Minibinder variants against an archaeal Holliday junction resolvase

The target was a Holliday junction resolvase, or possibly one domain of it, from Candidatus Bathyarchaeota archaeon.

Target sequence: MVREVDKDEIRRWRKRGFYSENALVKLLTKNGYHAVRIPVSNPSLSPLPDVIARKDKHIYAFEVKNASYYAYFPKQQIEKLFRFLDELVPIEKQYKHPITAAHLGKRWIFKEITWADWEKNKIAEKVRILKRDRGNFDLIKGS

Starting binder sequence: MEDDEDEELRRAMDRLKKILKDALERRNSNGDPEEIRRVFEIIDKYLEEIKKEYERERKRRRKQ

Here is the predicted structure of the unmutated complex.
């Protein structure tokens, strides 16, 4: 049986904006990932991603946004993902996945940013995810 | 109240260390075990410093 989250815990998460991050960890865990949320109050000062997960030998680092209609990920937040994976995960780039995760209403939309784009400085000043986007990363497949 | 948050951070850092260690070991299953251990010791030390900085920041916020 899945543990139901009590009502006061959900209110606390929403008040602090942590609900989507915790929901992502639960979704990842259900799909065979070993995942963790880093519980910090000021993400802009954090050198670590919002959520980090492993499946087999693949590492996934997520920046998470919760919004009604669209999400923006500033380049600085995307750079944080790459720095984390480059500096603290000394494995081949094909096994390291920087992902922007937008929780828009009831939908999750995931966009993985490629190492090629990072290395060629082709990352936009912000990554935009709209409700109508399909994304390019399937959490079930891990690709 | 704030003890819950410190415990949450501790558990999160423990899980993060396990996640990174497991990934490193799987990547280098045929690698030199001593090199793998030394790399993780560096990572572990770095993550402990990050954890301490988060705890210091949390204490500053409480005083405000």
């Amino acid at each position: 049986m899945v543990r139901e989250v009590d009502k006061d815990e959900i209110r606390r998460w929403r008040k602090r904006g942590f609900y989507s991050e915790n929901a992502l960890v639960k979704l990842l865990t259900k799909n065979g990932y070993h995942a963790v949320r880093i519980p910090v109050s000021n993400p802009s000062l954090s050198p670590l991603p919002d959520v980090i997960a492993r499946k087999d030998k693949h590492i996934y680092a997520f920046e998470v946004k919760n919004a009604s209609y669209y999400a923006y990920f500033p380049k600085q937040q995307i750079e944080k993902l790459f720095r984390f994976l480059d500096e603290l995960v000394p494995i081949e780039k094909q096994y390291k996945h920087p992902i922007t995760a937008a929780h828009l209403g009831k939908r999750w939309i995931f966009k993985e940013i490629t190492w090629a784009d990072w290395e060629k400085n082709k990352i936009a000043e912000k990554v935009r995810i709209l409700k109508r986007d399909r994304g390019n990363f399937d959490l079930i497949k891990g690709s | 109240m704030e003890d819950d948050e410190d415990e949450e951070l501790r558990r999160a850092m423990d899980r993060l260390k396990k996640i990174l260690k497991d990934a490193l070991e799987r990547r280098n299953s045929n690698g030199d075990p001593e090199e793998i251990r030394r790399v993780f010791e560096i990572i572990d030390k770095y993550l402990e410093e990050i954890k301490k900085e988060y705890e210091r920041e949390r204490k500053r916020r409480r005083k405000q």

All structures here were modeled, and every effect on binding is a prediction drawn from them, not a measurement.

The first variant of the binder was E8G+R27E+Y54D. In helix 1, E8 formed a salt bridge with the target's R37, while R27 paired with its E92 and hydrogen-bonded to its P90 backbone. In helix 2, Y54 lay against the target's V40 and P47 and hydrogen-bonded to its S46. The variant ranked far lower than the start, with no reliable placement on the target. Giving up salt bridges and an aromatic ring together may have been too costly. The start remained the working design.

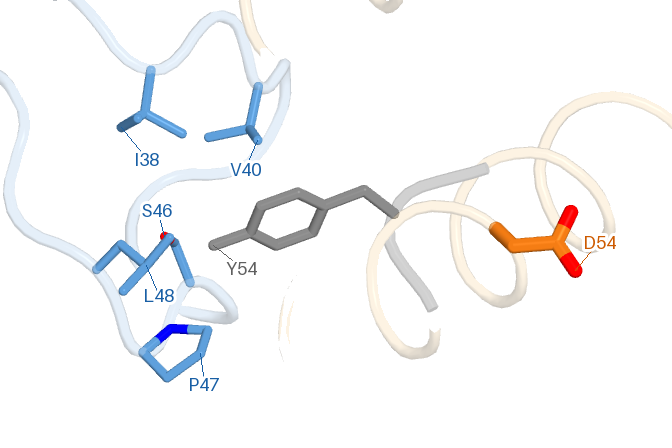
Y54D near the target's V40, S46 and P47, with the old side chain gray, the new one orange and target residues blue. Dashes in these pictures mark polar contacts in a single prediction; only those that persist from model to model count as bonds in the text.

A12I+I43Y+Y46M changed the binder residues resting on the target's P39 (A12), L88 and P90 (I43), and L88 (Y46). It was predicted to be very damaging, and its binding mode was uncertain. The larger side chains at 12 and 43 may have crowded these loop and helix surfaces.

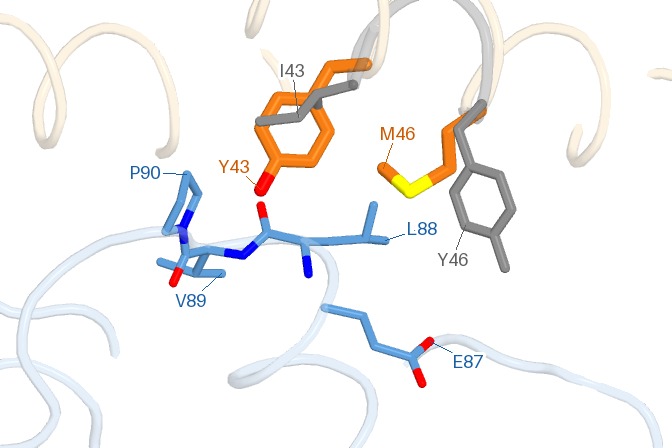
Y46M and I43Y beside the target's E87, L88, V89 and P90.

In L16M+R61E, the original L16 touched I52 on a target strand, and R61 hydrogen-bonded to the target's loop residue S41. Predicted binding was much weaker, and no dependable complex emerged. Glutamate cannot donate a hydrogen bond as arginine does, which is one possible cause, but the two mutations were not separated.

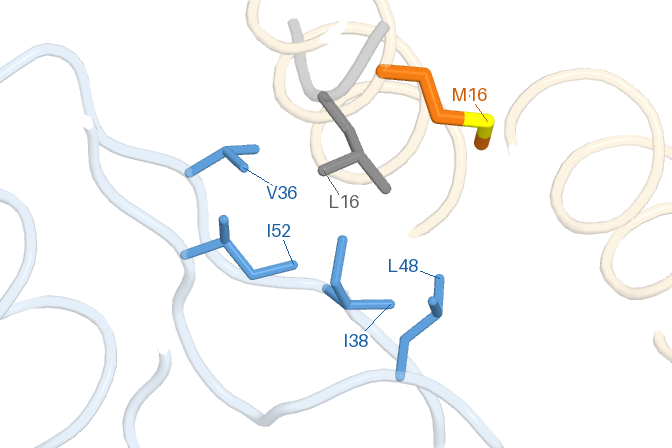
L16M among the target's V36, I38, L48 and I52.

I50T+R58A altered helix 2, where I50 sat against the target's P47 and L48 and R58 had no consistent partner. The variant scored below the working design and was dropped. T50 only grazed the target's S41. The binder's Y46 shifted from the target's L88 to its S46, Y54 picked up the target's S41, and E8 came off the target's P39. A smaller, polar residue at 50 probably covered the hydrophobic loop less well.

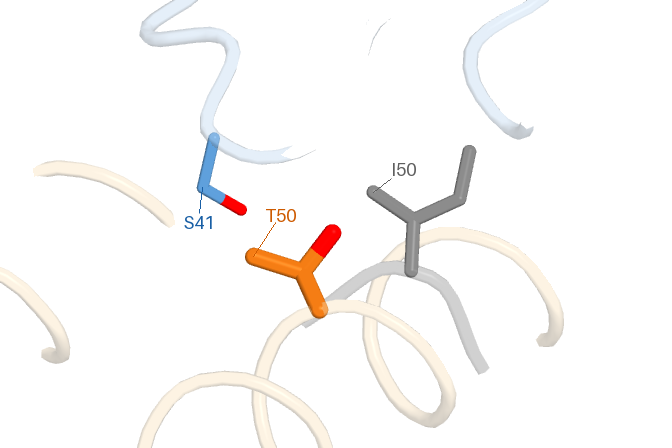
I50T near the target's S41.

L16F+R26K replaced the leucine on the target's I52 and an arginine that lay against its D56 and its like-charged R54. This ranked much worse and could not be positioned with certainty. Lysine kept the charge at 26, so suspicion falls more on the rigid ring at 16, which may not have fitted against the target's strands.

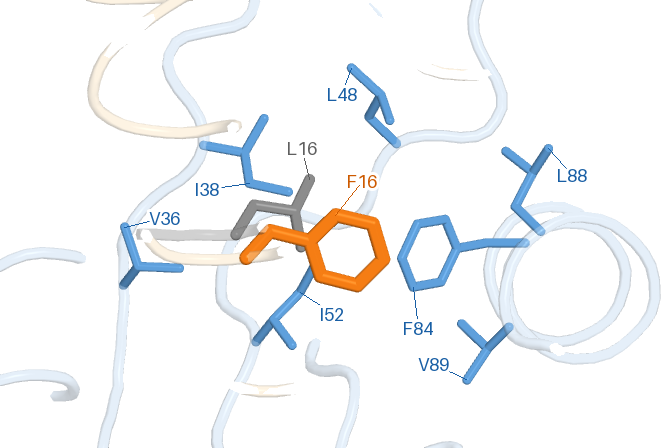
L16F with the target's I38, L48, I52 and F84.

Next came L16A+R27K+R58K, affecting the binder's contact with the target's I52, its links to the target's P90 and E92, and the unpartnered R58. It scored far below the working design, without a trustworthy pose. Both lysines preserved charge, whereas alanine removed most of a hydrophobic side chain and plausibly left a gap at 16.

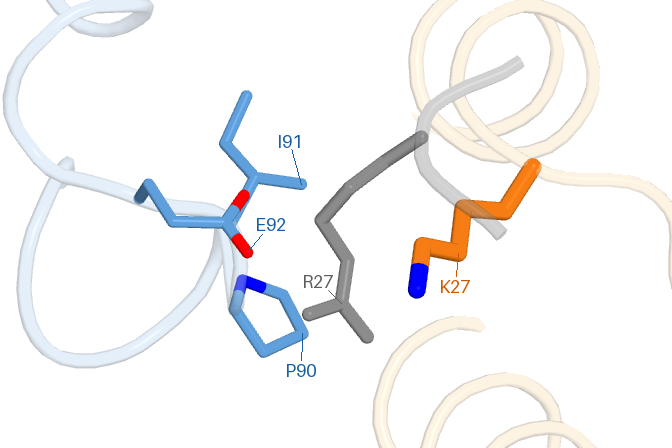
R27K beside the target's P90, I91 and E92.

E8Q+L9V+L16Y changed three helix 1 residues. E8 paired with the target's R37, both E8 and L9 leaned on its P39, and L16 met its I52. The combination was predicted to be highly damaging, and the model found no clear way to seat it. Neutralizing E8 could have contributed, as could bringing a bulky, polar-tipped ring to a hydrophobic patch.

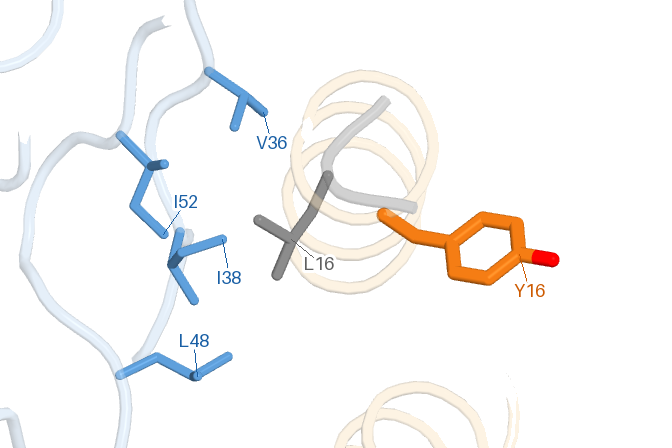
L16Y facing the target's V36, I38, L48 and I52.

In E5K+Y46F, the binder's E5 had no regular target contact and Y46 lay on the target's L88. Predicted binding was far weaker, with the pose unresolved. The contacts do not explain this, since phenylalanine retains the ring. Reversing the charge at 5 may have suited the target's basic surface poorly.

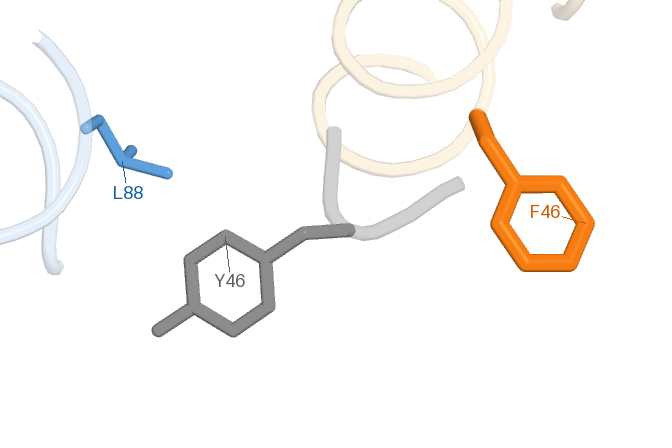
Y46F next to the target's L88.

L16M+Y54L+R58M changed the residue on the target's I52, the tyrosine on its V40, S46 and P47, and the unpartnered R58. The variant ranked much lower and had no credible docking position. Leucine offers neither the flat ring nor the hydroxyl of Y54, a possible reason that this combination could not establish.

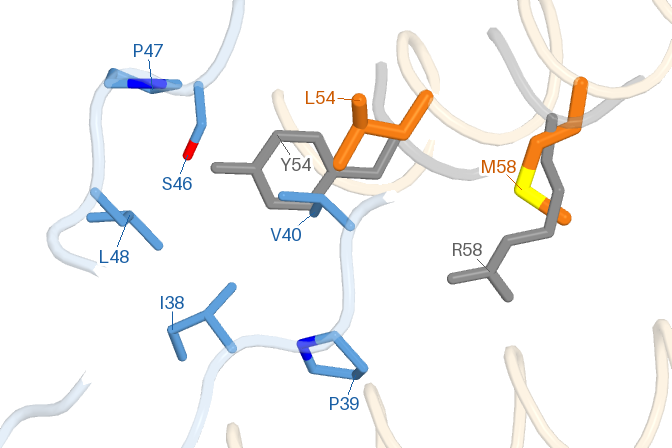
Y54L and R58M along the target's P39, V40, S46 and P47.

R27S+Y46I replaced the arginine reaching the target's P90, I91 and E92 and the tyrosine on its L88. It ranked far worse, and its placement was unreliable. Shortening both side chains may have left too little contact with this stretch of the target.

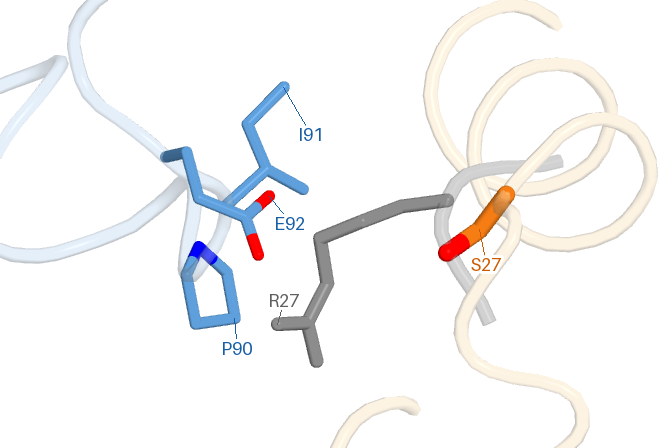
R27S near the target's P90, I91 and E92.

E8V+E57W exchanged the glutamate on the target's R37 and P39, along with a helix 2 glutamate that had no lasting contact. The pair was predicted to be severely damaging and gave no well-defined complex. Valine cannot pair with arginine, and every mutation tried at 8 removed its charge, though always alongside other changes.

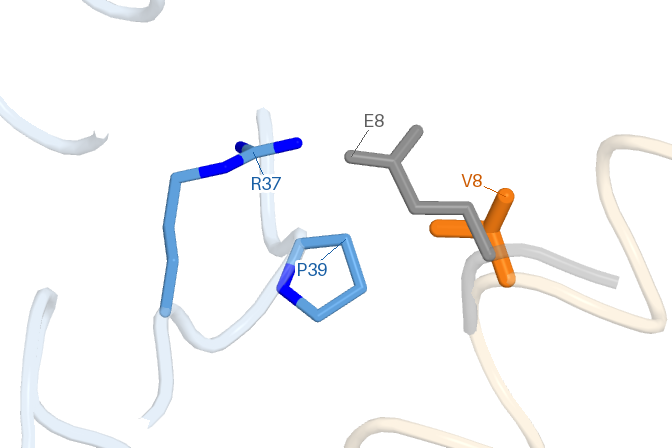
E8V beside the target's R37 and P39.

E5A+A12K+R26E involved the unpartnered E5, the alanine on the target's P39, and the arginine beside its R54 and D56. It scored well below the working design, with no dependable pose. A long, positive side chain at 12 may have been hard to fit so close to the target's P39 and R37.

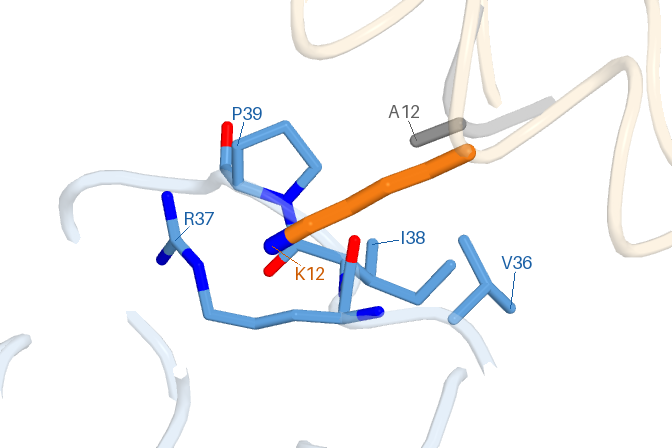
A12K by the target's V36, R37, I38 and P39.

In R15T+I42L, R15 had rested on the target's strand residue V36, while I42 had no consistent target contact. This variant ranked far higher and became the working design. T15 touched the target's H34 as well as V36, and L42 reached its L88. The binder's L20 also met that L88, and Y46 and I50 gained the target's S46 and V40, respectively. A compact, uncharged threonine may have let helix 1 settle against the strand while leucine added hydrophobic cover, but neither was tested alone.

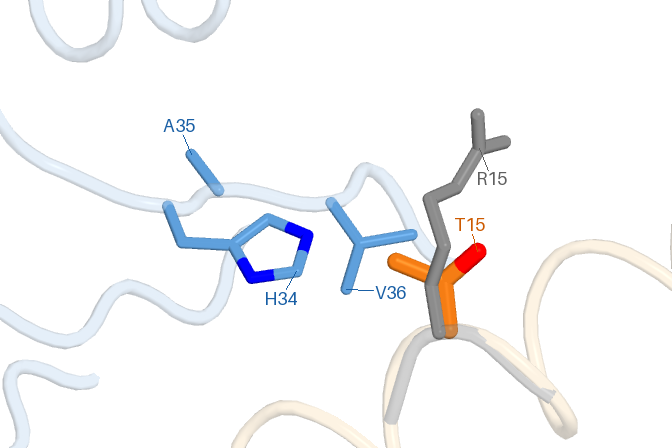
R15T against the target's H34, A35 and V36.

On that background, I19Y+I50L changed the isoleucines lying across the target's H34, A35 and V36 (I19) and against its V40 (I50). Predicted binding was much weaker, and the pose became uncertain. Tyrosine was probably too large for the close fit on the strand, although the altered branching at 50 may also have mattered.

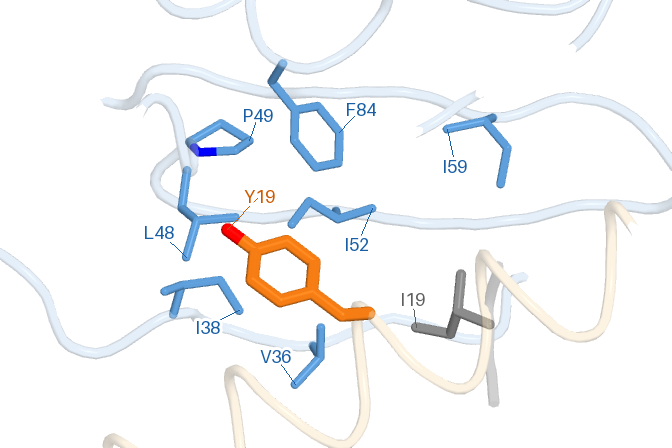
I19Y with the target's V36, I38, I52 and I59.

T15Y+I19V changed both of the binder residues on the target's H34 to V36 strand. It ranked far lower, lacked a reliable placement and was set aside. A large side chain at 15 may have held the helix away just as a shorter one at 19 reduced its reach.

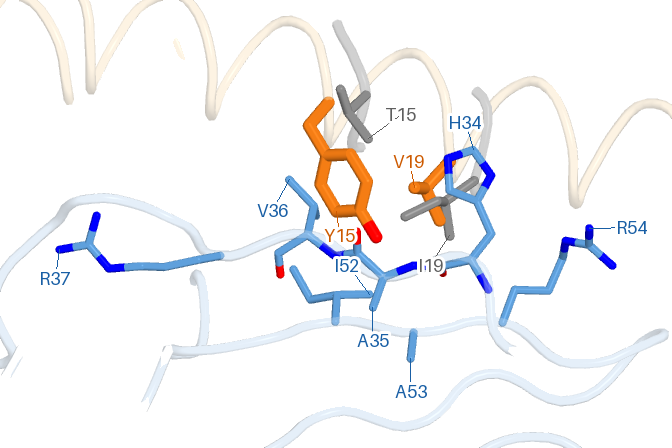
I19V and T15Y over the target's H34, A35 and V36.

The next variant was L16M+Y46K+E55L. L16 touched the target's I52; Y46 lay on its S46, P47 and L88 and hydrogen-bonded to its E87; E55 had no regular partner. The combination was predicted to be advantageous and became the working design. M16 contacted the target's I38, L48, I52 and F84, K46 kept only its L88, and L55 made no steady contact. The binder's R27 traded its bond to the target's P90 backbone for a salt bridge with E92 and contact with Y95, while D22 lost its salt bridge to the target's R54. Flexible methionine seems to have filled the hydrophobic patch more fully. L16M had also appeared in two much lower-ranking variants, so its value probably depended on the background or the accompanying mutations.

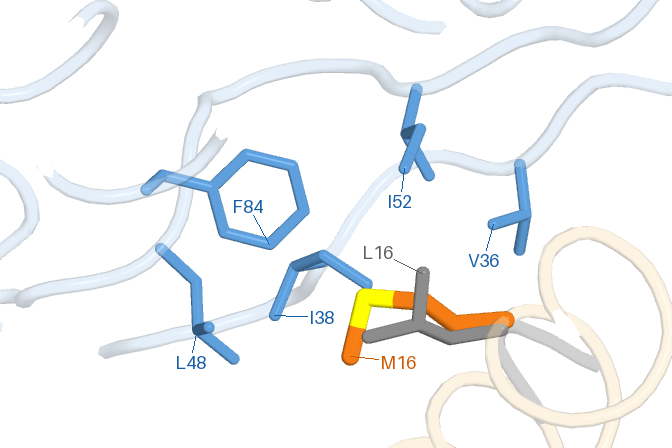
L16M surrounded by the target's I38, L48, I52 and F84.

R26E+R27A replaced the arginine near the target's R54, D56 and K57 and the one on its E92 and Y95. The pair was predicted to be tolerated, ranking about level, and was not carried forward. E26 still touched the target's D56 and K57, A27 met its I91, and the binder's D22 regained its salt bridge with the target's R54. Relieving repulsion near that arginine may have offset the lost charge pair at 27.

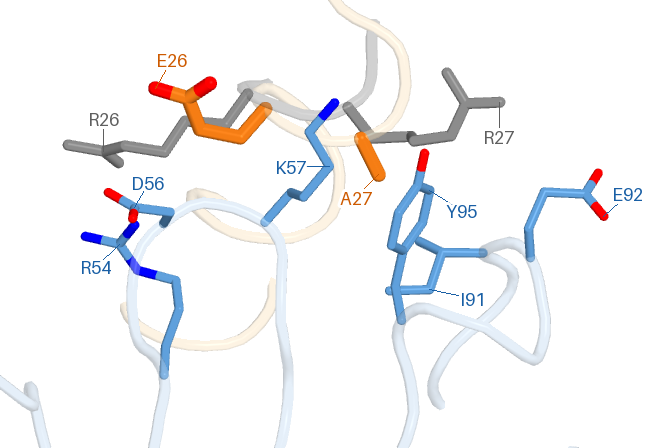
R27A and R26E near the target's R54, D56, K57, I91 and E92.

In R27A+V39G+K45R, R27 had paired with the target's E92, V39 only brushed its P90, and K45 had no consistent contact. The ranking was essentially unchanged, so the working design stayed. A27 touched the target's I91 and Y95, while positions 39 and 45 remained marginal. The binder's L20 gained the target's I59 and F84, and L24 gained its I91. The salt bridge at 27 appeared dispensable here, perhaps because hydrophobic packing compensated.

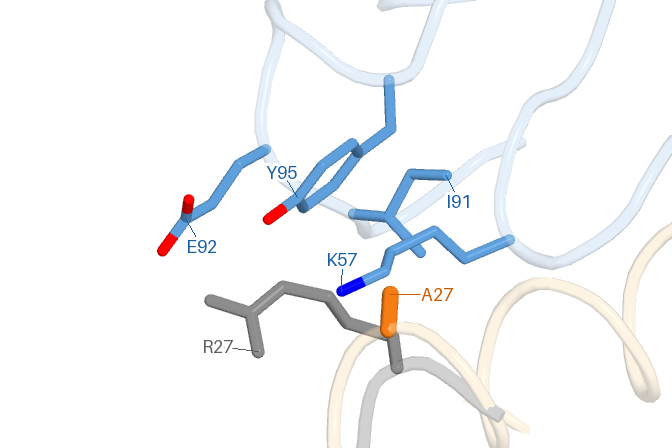
R27A beside the target's I91, E92 and Y95.

V39G+E49G put glycines into helix 2, at the valine skimming the target's P90 and at an unpartnered glutamate. It scored about the same as the working design and was not kept. Neither glycine gained a contact. The binder's Y54 lost the target's S46 and P47, while L20, A23 and L24 gained the target's I59, K57 and I91, respectively. These shifts may have balanced out.

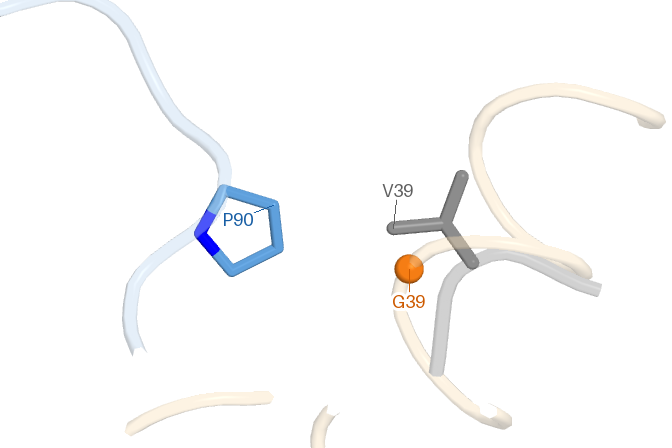
V39G near the target's P90.

The best design overall was R15T+L16M+I42L+Y46K+E55L, which ranked far higher than the start and had a confidently predicted interface.

Final binder sequence: MEDDEDEELRRAMDTMKKILKDALERRNSNGDPEEIRRVFELIDKKLEEIKKEYLRERKRRRKQ

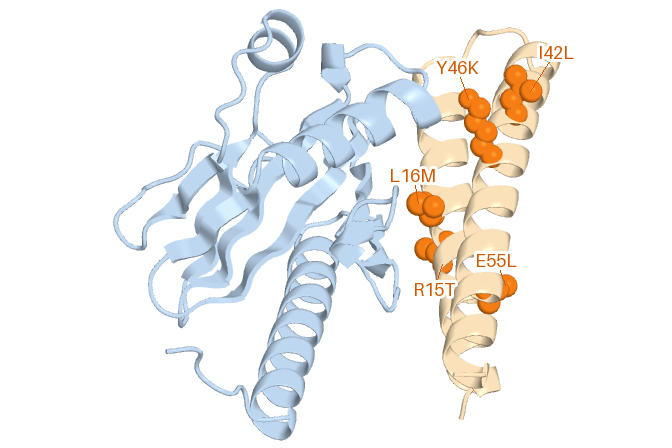
The final complex, with the target pale blue, the binder pale orange and side chains that differ from the start as orange spheres.

The predictions favor a binder whose first helix lies closely along the target's H34 to P39 stretch. That means an acidic residue at binder position 8 for the target's R37, small residues at 12 and 15, isoleucine at 19, and methionine at 16 for the patch formed by the target's I38, L48, I52 and F84. On helix 2, they favor hydrophobic side chains at 42, 43 and 47 around the target's L88 and P90, with isoleucine at 50, tyrosine at 54 and arginine at 61 along its V40 to L48 loop. Binder position 46 accepted lysine, and 26, 27, 39, 45 and 49 tolerated changes in the final background.

The predictions argue against aromatic rings at binder positions 15, 16 and 19, bulk at 12, shrinking 16 or 50, and losing the charge at 8 or the tyrosine at 54. Every variant combined mutations, so each of these preferences remains an inference.